# Shaping a minibinder for a DUF7684 protein

The target, a DUF7684 domain-containing protein from Comamonadaceae: MGSSNIYFKDICQPLSFSDMAGKFAALLDAGDLEWQDVFWLKQTVRDLLNAGCNYFVCYGESSEIIHDLIDEVVEGCGFLDVSTTYHNDESKSDVASFFKLVAMQDMSKGLIFVHNLKDWRSVVN

The starting minibinder, 78 residues long: NDIEKKLEKLEEAIKKNHSPVMSNGKVNPIVVLAYLKQLIPEKLSEEDVRKVYDKIKDRIDISFEEFYEKYKKFEEKL

Folding the sequences together gives this model.
């Protein structure tokens, strides 16, 4: 059985992604209010991209909007081979399962980057 | 068999929920494989994997041989 490392970071903390080392997928919760701040979103996405994120999984009712804004940042920065998906009609459990499959296969690491770490820890395991 | 129905759902999921930001505007094959495994958890024959590939080959930029190798590696990790 191969291994994958799933990390959890609270989006409300001062952030460094240097501990991610290498490629990783990121799971985002569009319901977190920080994503409504377009300036914050653009800087955070740039920081994630520079740290090695090449896959964004966006959860929540508003996830398509966030997904589209992320795509704009990716294109504007010139990053290639970055994938995004949005999941606006799926349960947290289903999206967590999808995220683990993506993170396990290609990047071997995942970052769950959300405000409510408790909820996401319970569905990931 | 209901594989054909599940392949239709796979195609719709790929079209609806993925925005390609790959250099050629194509879908990452890993996205296809993740959706495939959610829809069809059992191991597929090479012939069935080819049916999957044929449904989505205009959306990905790799050969069947490359796709099948990725599928096999995907199955080995699970």
């Amino acid at each position: 059985m191969g291994s994958s490392n799933i990390y959890f970071k609270d989006i409300c903390q001062p952030l460094s992604f240097s501990d991610m080392a290498g490629k990783f997928a990121a799971l985002l919760d569009a319901g977190d209010l920080e994503w409504q701040d377009v300036f914050w979103l653009k800087q955070t996405v740039r920081d994630l991209l520079n740290a090695g994120c090449n896959y964004f999984v966006c959860y929540g009712e508003s996830s398509e909007i966030i997904h589209d804004l992320i795509d704009e940042v990716v294109e504007g920065c010139g990053f290639l081979d970055v994938s995004t998906t949005y999941h606006n009609d799926e349960s947290k459990s289903d999206v967590a399962s999808f995220f683990k499959l993506v993170a396990m296969q290609d990047m071997s690491k995942g970052l769950i980057f959300v405000h409510n770490l408790k909820d996401w820890r319970s569905v990931v395991n | 068999n209901d594989i054909e129905k599940k392949l239709e759902k796979l195609e719709e999921a790929i079209k609806k929920n993925h925005s390609p930001v790959m250099s050629n505007g194509k879908v990452n094959p890993i996205v296809v494989l993740a959706y495939l495994k959610q829809l069809i958890p059992e191991k597929l024959s090479e012939e069935d994997v080819r049916k999957v590939y044929d449904k989505i080959k205009d959306r990905i930029d790799i050969s069947f041989e490359e796709f099948y190798e990725k599928y096999k590696k995907f199955e080995e990790k699970l």

The site ran along the target's strand from D81 to H87. Nearby helices supplied a polar patch around H67 and D71, and a hydrophobic patch of F98, L101, V102 and M104. The binder approached the strand with residues 16 to 22 and covered the hydrophobic patch with its second and fourth helices.

Effects on binding were assessed by predicting complexes and scoring their interfaces, so neither structures nor outcomes were measured.

## Along the target's strand

The first mutant changed S to D at position 19, N to K at position 28 and L to N at position 78. Predicted affinity held about level, and the starting design remained the incumbent, the best so far. Binder residue 28 traded a hydrogen bond with target S83 for one with the D81 backbone. Residue 78 kept target L101 but let go of M104, and residue 19 stayed on the fringe.

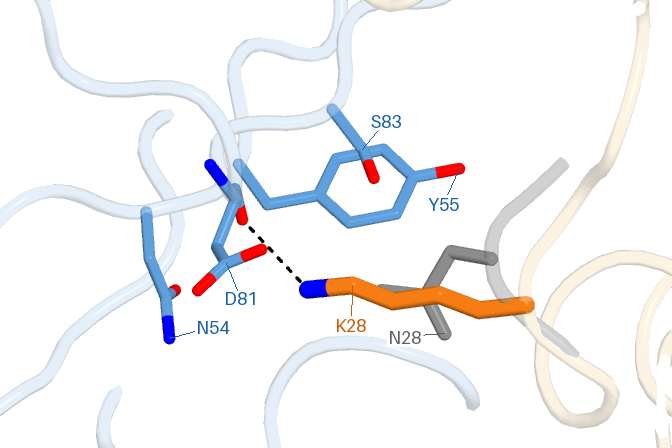
N to K at position 28 near target Y55, D81 and S83, with the old side chain gray, the new one orange and target residues blue. Each close-up shows one of several predicted models, with close polar atoms joined by dashes; the text follows the consensus of the predictions, so the two can differ.

Next came N to A at position 17, H to R at position 18 and F to L at position 74. Predicted affinity increased greatly, making this the incumbent. Where histidine had only grazed target H67, arginine rested against it, formed a salt bridge with D68 and hydrogen-bonded through its backbone to T84. A long, positive side chain plausibly suited this acidic neighborhood, though its contribution was not isolated. Binder A17 made little contact, and L74 kept target Q105 while losing L101.

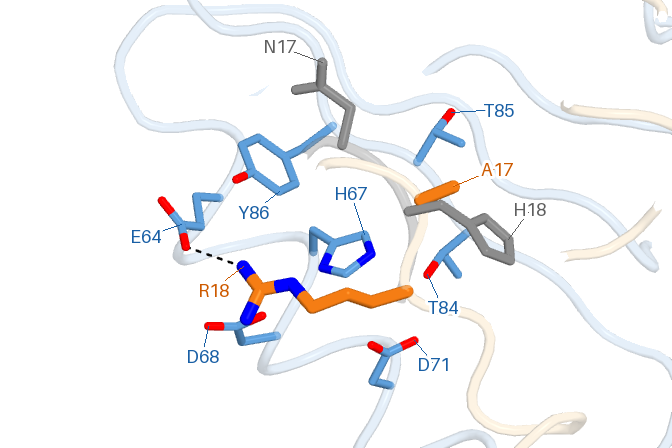
H to R at position 18 and N to A at position 17, with target H67, D68, D71 and T84.

Changing K to S at position 16 and L to G at position 74 decreased predicted affinity sharply. Binder K16 had lain against target Y86 and formed a salt bridge with D89, while binder L74 had touched Q105. The mutant could not be placed reliably, so its contacts were unknown, but serine lacks lysine's charge and glycine tends to loosen a helix.

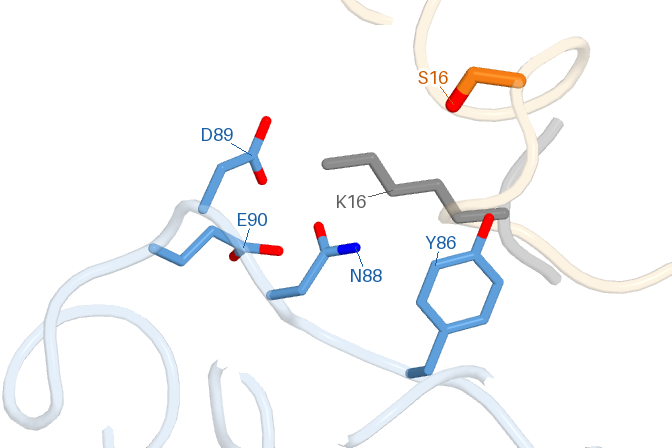
K to S at position 16, laid onto the incumbent's pose near target Y86, N88 and D89.

With P to S at position 20 and V to G at position 21, predicted affinity increased by a wide margin, and both changes joined the incumbent. Proline had leaned on target V74 and E75. Serine instead hydrogen-bonded to the backbone of target F79, D81 and V82, pairing backbone to backbone with the last two. Proline has neither a backbone NH nor a hydroxyl, so replacing it probably helped the strands pair. Glycine gave up valine's packing against target L80 and D81, but may have let the adjoining loop bend more easily.

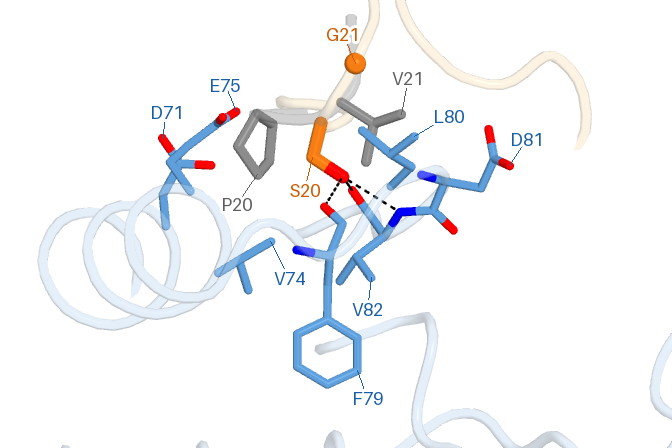
P to S at position 20 and V to G at position 21, with target V74, E75, F79, D81 and V82.

A mutant carrying K to F at position 16 and L to E at position 33 showed a large decrease in predicted affinity. No dependable complex emerged. Phenylalanine could not have kept lysine's side-chain bonds to target N88 and D89. Binder L33 had only brushed target Q105, so its contacts said little about the glutamate's role.

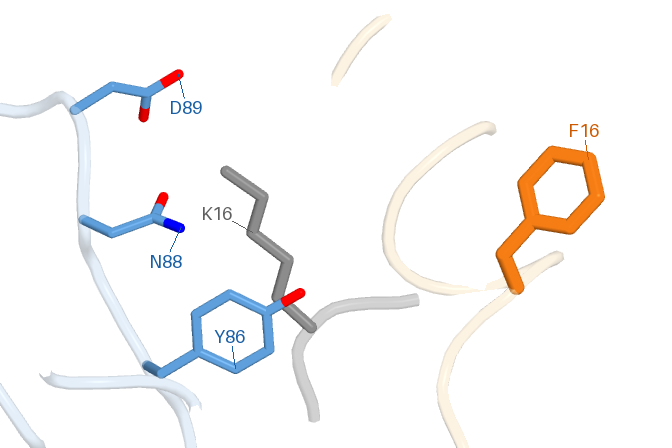
K to F at position 16, overlaid on the incumbent's pose beside target Y86, N88 and D89.

## The hydrophobic patch and its neighbors

Predicted affinity decreased steeply with Q to L at position 38 and L to W at position 74. Glutamine had hydrogen-bonded to the backbone of target D94 and packed against F98, whereas leucine only skimmed both. Tryptophan reached target L101 in place of M104, and binder N28 lost its hold on target Y55. Extra hydrophobic bulk seemed a poor trade for polar bonds at the patch's rim.

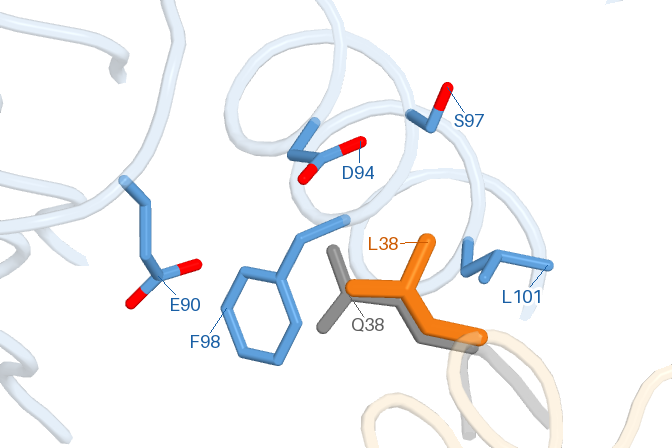
Q to L at position 38, with target D94, S97, F98 and L101.

The next mutant combined R to I at position 18, L to Y at position 33 and L to A at position 74, and predicted affinity decreased greatly. Its placement was too uncertain to read. Shorter side chains may have sacrificed the packing of binder R18 against target H67 and D71, and of binder L74 against M104 and Q105.

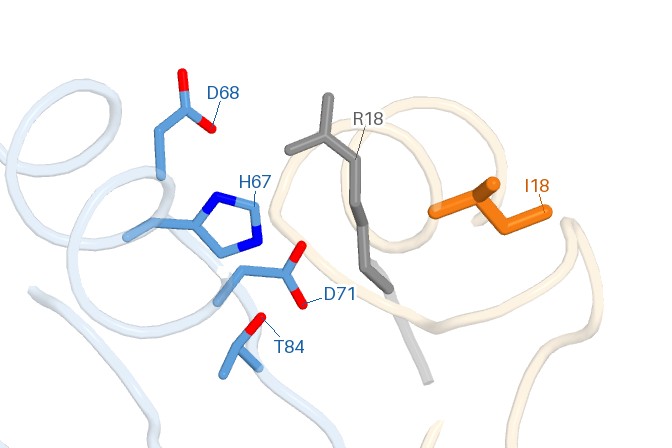
R to I at position 18, laid onto the incumbent's pose near target H67, D68, D71 and T84.

Changing S to R at position 19, A to F at position 34 and Y to S at position 35 brought a large decrease in predicted affinity. Residue 19 exchanged a hydrogen bond with target S83 for a salt bridge with D81. Alanine had nestled among target F98, L101 and V102, while phenylalanine reached S97 instead of V102, perhaps for lack of room. Serine at 35 lost tyrosine's packing against target H87 and F98.

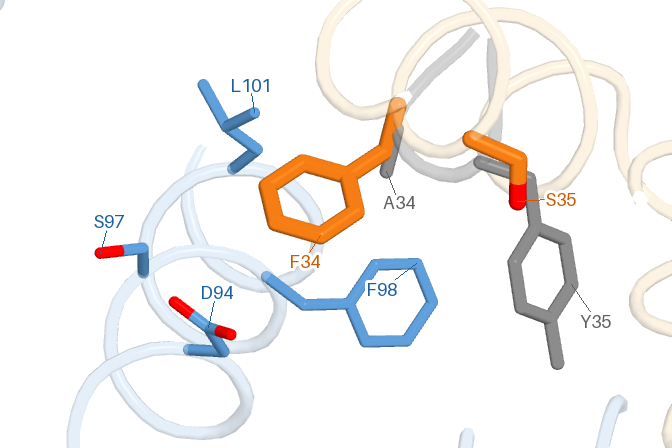
A to F at position 34 and Y to S at position 35 near target S97, F98 and L101, with the old binder laid onto the new pose.

With K to E at position 16 and L to F at position 74, predicted affinity decreased markedly. Glutamate still touched target Y86 but lost the backbone pairing there and the bonds to N88 and D89, whose negative charge probably repelled it. Phenylalanine met target L101 rather than M104 and Q105.

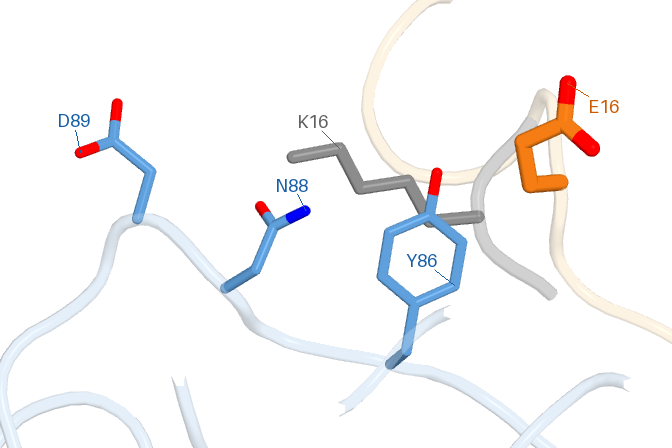
K to E at position 16, with target Y86, N88 and D89.

K to E at position 16 also appeared alongside A to G at position 34 and Y to I at position 35. The decrease in predicted affinity was again large. No trustworthy arrangement was found, but the changes reversed the charge facing target D89 and removed a methyl group and a ring that had covered F98.

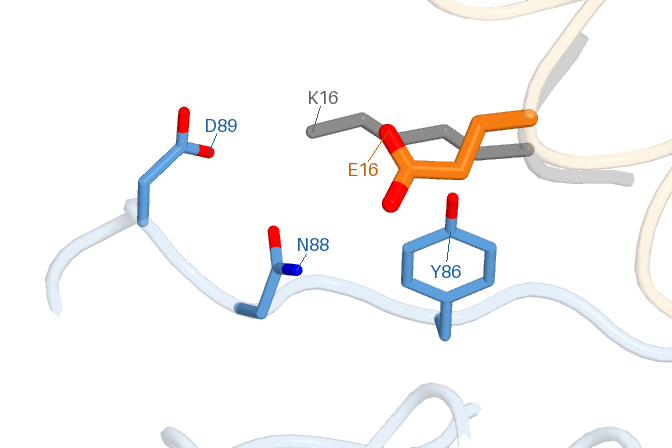
K to E at position 16, overlaid on the incumbent's pose by target Y86, N88 and D89.

## Around H67 and Q105

R to L at position 18 together with I to R at position 30 decreased predicted affinity greatly. Binder R30 added hydrogen bonds to target N54 and S108, but the binder shifted and L18 had no lasting contact. Binder residues 16, 19 and 20 each lost a hydrogen bond, suggesting that the new bonds could not pay for a loosened strand.

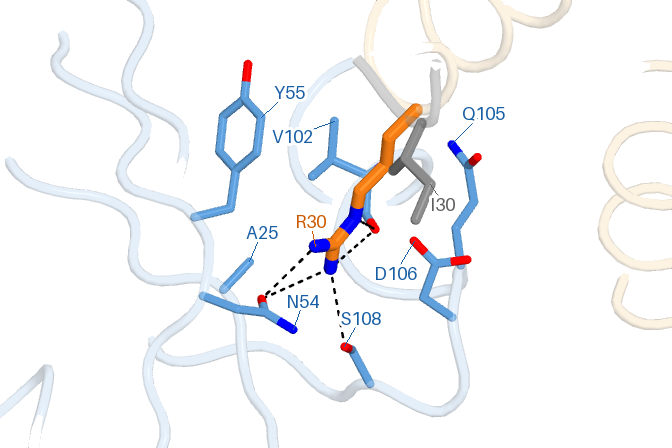
I to R at position 30, with target N54, Y55, V102, Q105 and S108.

A steep decrease in predicted affinity followed R to I at position 18 and S to I at position 19. Although isoleucine generally favors strands, I18 came away from the target and I19 lost serine's bond to target S83. Binder K16 also let go of target Y86 and N88.

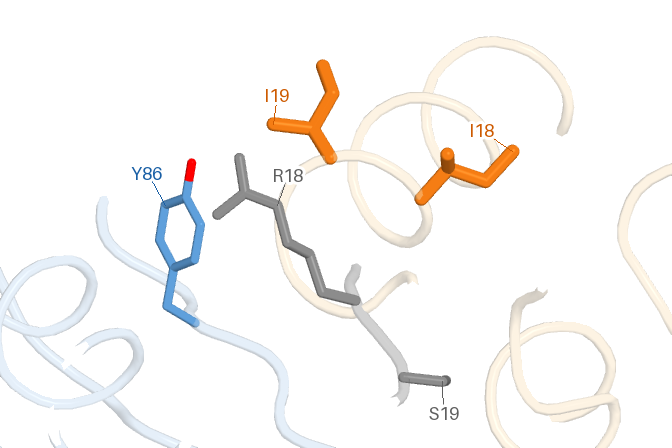
R to I at position 18 and S to I at position 19 near target Y86, with the old binder laid onto the new pose.

For R to E at position 18 with L to N at position 33, predicted affinity decreased sharply. Glutamate kept none of arginine's contacts, and residue 33 remained marginal. Repulsion from target D68 and D71 may have contributed, but neutral replacements had also detached, pointing to the loss of arginine itself.

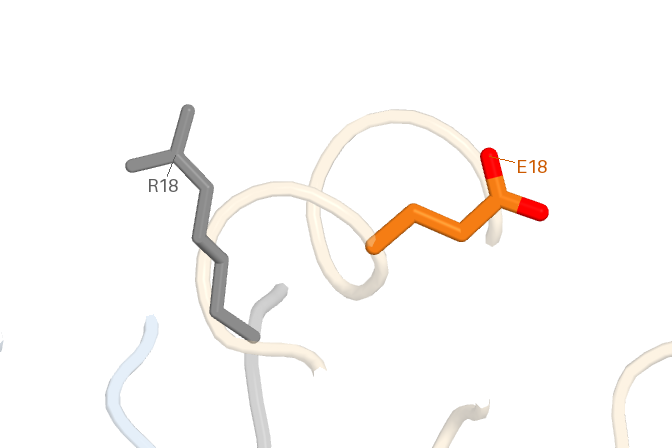
R to E at position 18, with the old binder laid onto the new pose and no target residue close enough to draw.

## Under the binder's second helix

Another mutant changed K to Q at position 16, L to Y at position 33 and Y to V at position 35. Predicted affinity decreased a great deal. Glutamine preserved the contacts with target Y86 but not those with N88 and D89. Valine kept target F98 but no longer reached H87, and binder Y33 only grazed Q105.

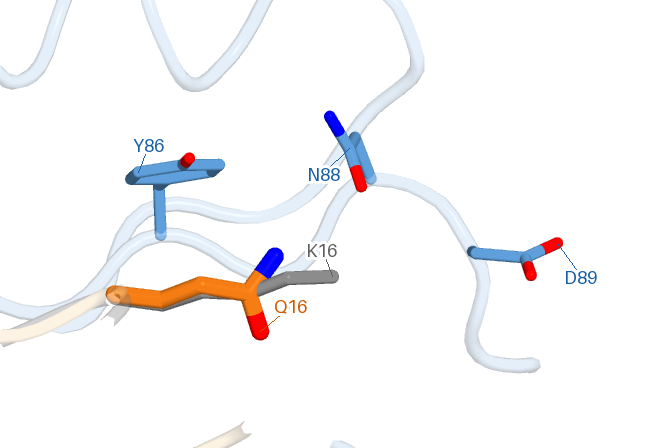
K to Q at position 16, with target Y86, N88 and D89.

Predicted affinity decreased heavily with A to G at position 17 and A to L at position 34. Leucine kept alanine's partners and added target Y55, yet binder N28 lost Y55 and binder S20 lost its backbone pairing with D81. Crowding at 34 or a floppier strand at 17 could have been responsible.

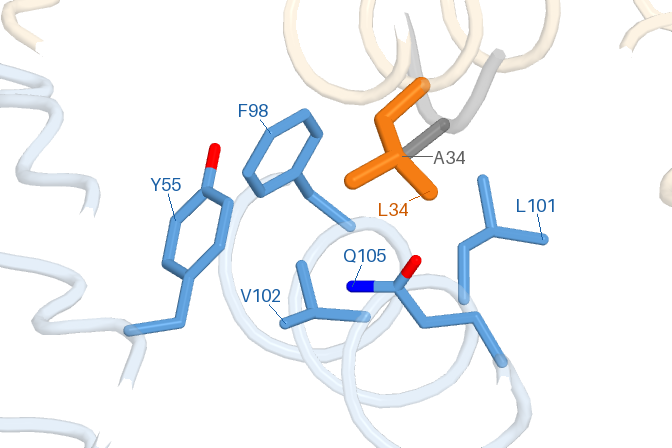
A to L at position 34, with target Y55, F98, L101 and V102.

Combining N to V at position 28, I to M at position 30 and L to F at position 74 gave a large decrease in predicted affinity. Valine could not reproduce asparagine's hydrogen bond to target Y55. Isoleucine had fitted among target Y55, V102, Q105 and D106, whereas methionine retained only Q105. Phenylalanine again settled on target L101.

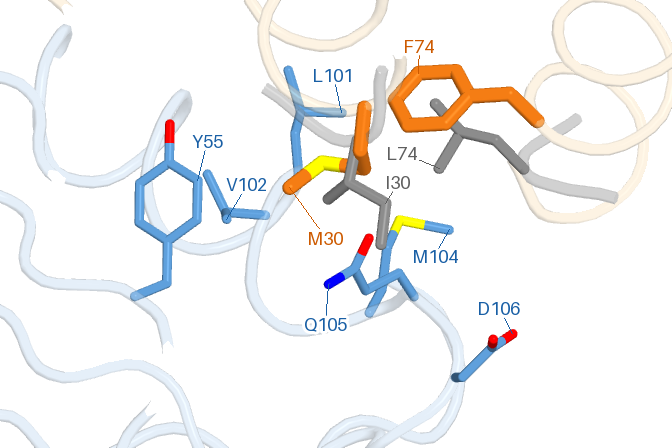
I to M at position 30 and L to F at position 74, with target Y55, L101, V102, M104 and Q105.

## The strand beside D81 and V82

With R to L at position 18 and S to P at position 20, predicted affinity decreased greatly. Neither new residue held on to the target. Their backbone pairing with target D81, V82 and T84 disappeared, as did that of binder K16 with Y86, consistent with the strand peeling away.

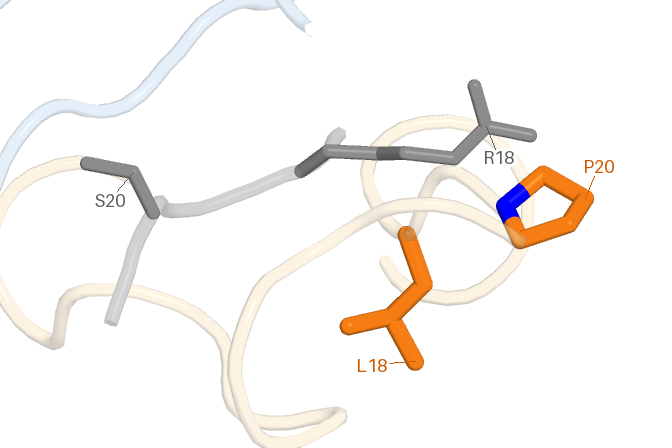
S to P at position 20 and R to L at position 18, with the old binder laid onto the new pose and no target residue near enough to draw.

Changing A to K at position 17, S to P at position 20 and I to Q at position 30 decreased predicted affinity steeply. Lysine packed against target T85 and glutamine added hydrogen bonds to Y55 and D106. Proline, however, replaced serine's hydrogen bonds with packing against target V74, a loss that may have outweighed those gains.

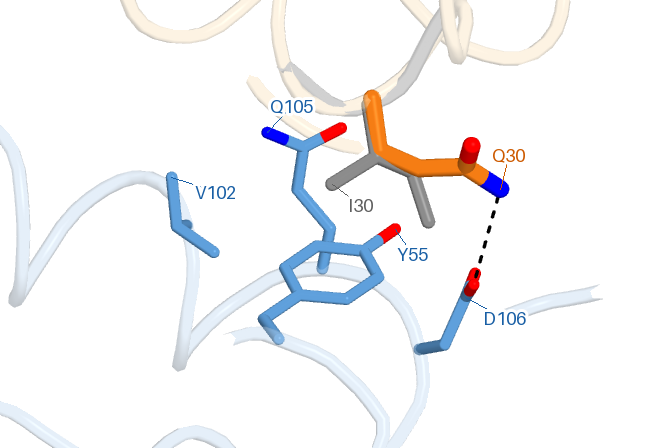
I to Q at position 30, with target Y55, V102, Q105 and D106.

S to P at position 20 paired with Q to Y at position 38 produced a large decrease in predicted affinity. Proline returned to target V74 and E75, abandoning the strand pairing. Tyrosine hydrogen-bonded to target D94 but lost glutamine's packing against F98, so either change could have contributed.

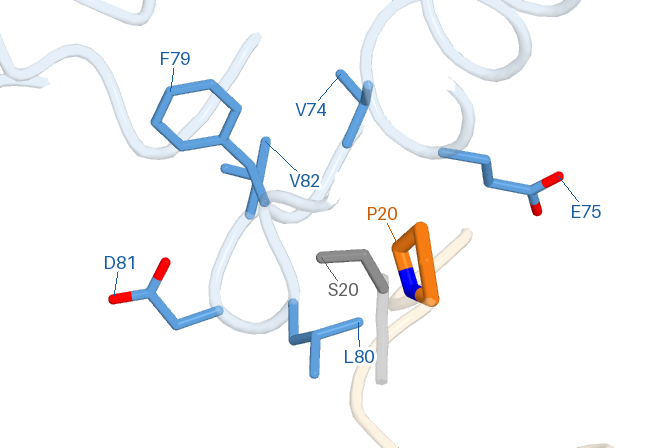
S to P at position 20, with target V74, E75, F79, D81 and V82.

## The whole interface

The best design was the fourth mutant, carrying A17, R18, S20, G21 and L74. Its interface was modelled with confidence, and its predicted affinity was far above that of the start.

Its sequence: NDIEKKLEKLEEAIKKARSSGMSNGKVNPIVVLAYLKQLIPEKLSEEDVRKVYDKIKDRIDISFEEFYEKYKKLEEKL

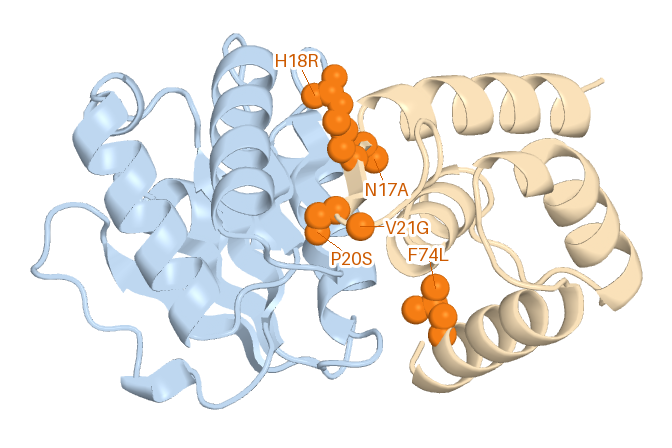
The final complex, with the target pale blue, the binder pale orange and side chains that differ from the start as orange spheres.

The predictions favored a binder whose backbone paired with the target's strand through positions 16, 18 and 20. That stretch did best with lysine at 16 facing target D89, arginine at 18 against target H67 and D71, and serine at 20 followed by glycine.

Over the hydrophobic patch, they favored a branched isoleucine at binder position 30, a small alanine at 34, an aromatic tyrosine at 35 and leucine at 74, with polar N28 and Q38 hydrogen-bonding at the edges.

Because every mutant carried several changes, these preferences remain inferences. The predictions argued against proline at 20, loss of the positive side chains at 16 and 18, extra bulk at 34, smaller residues at 35 and aromatic rings at 74.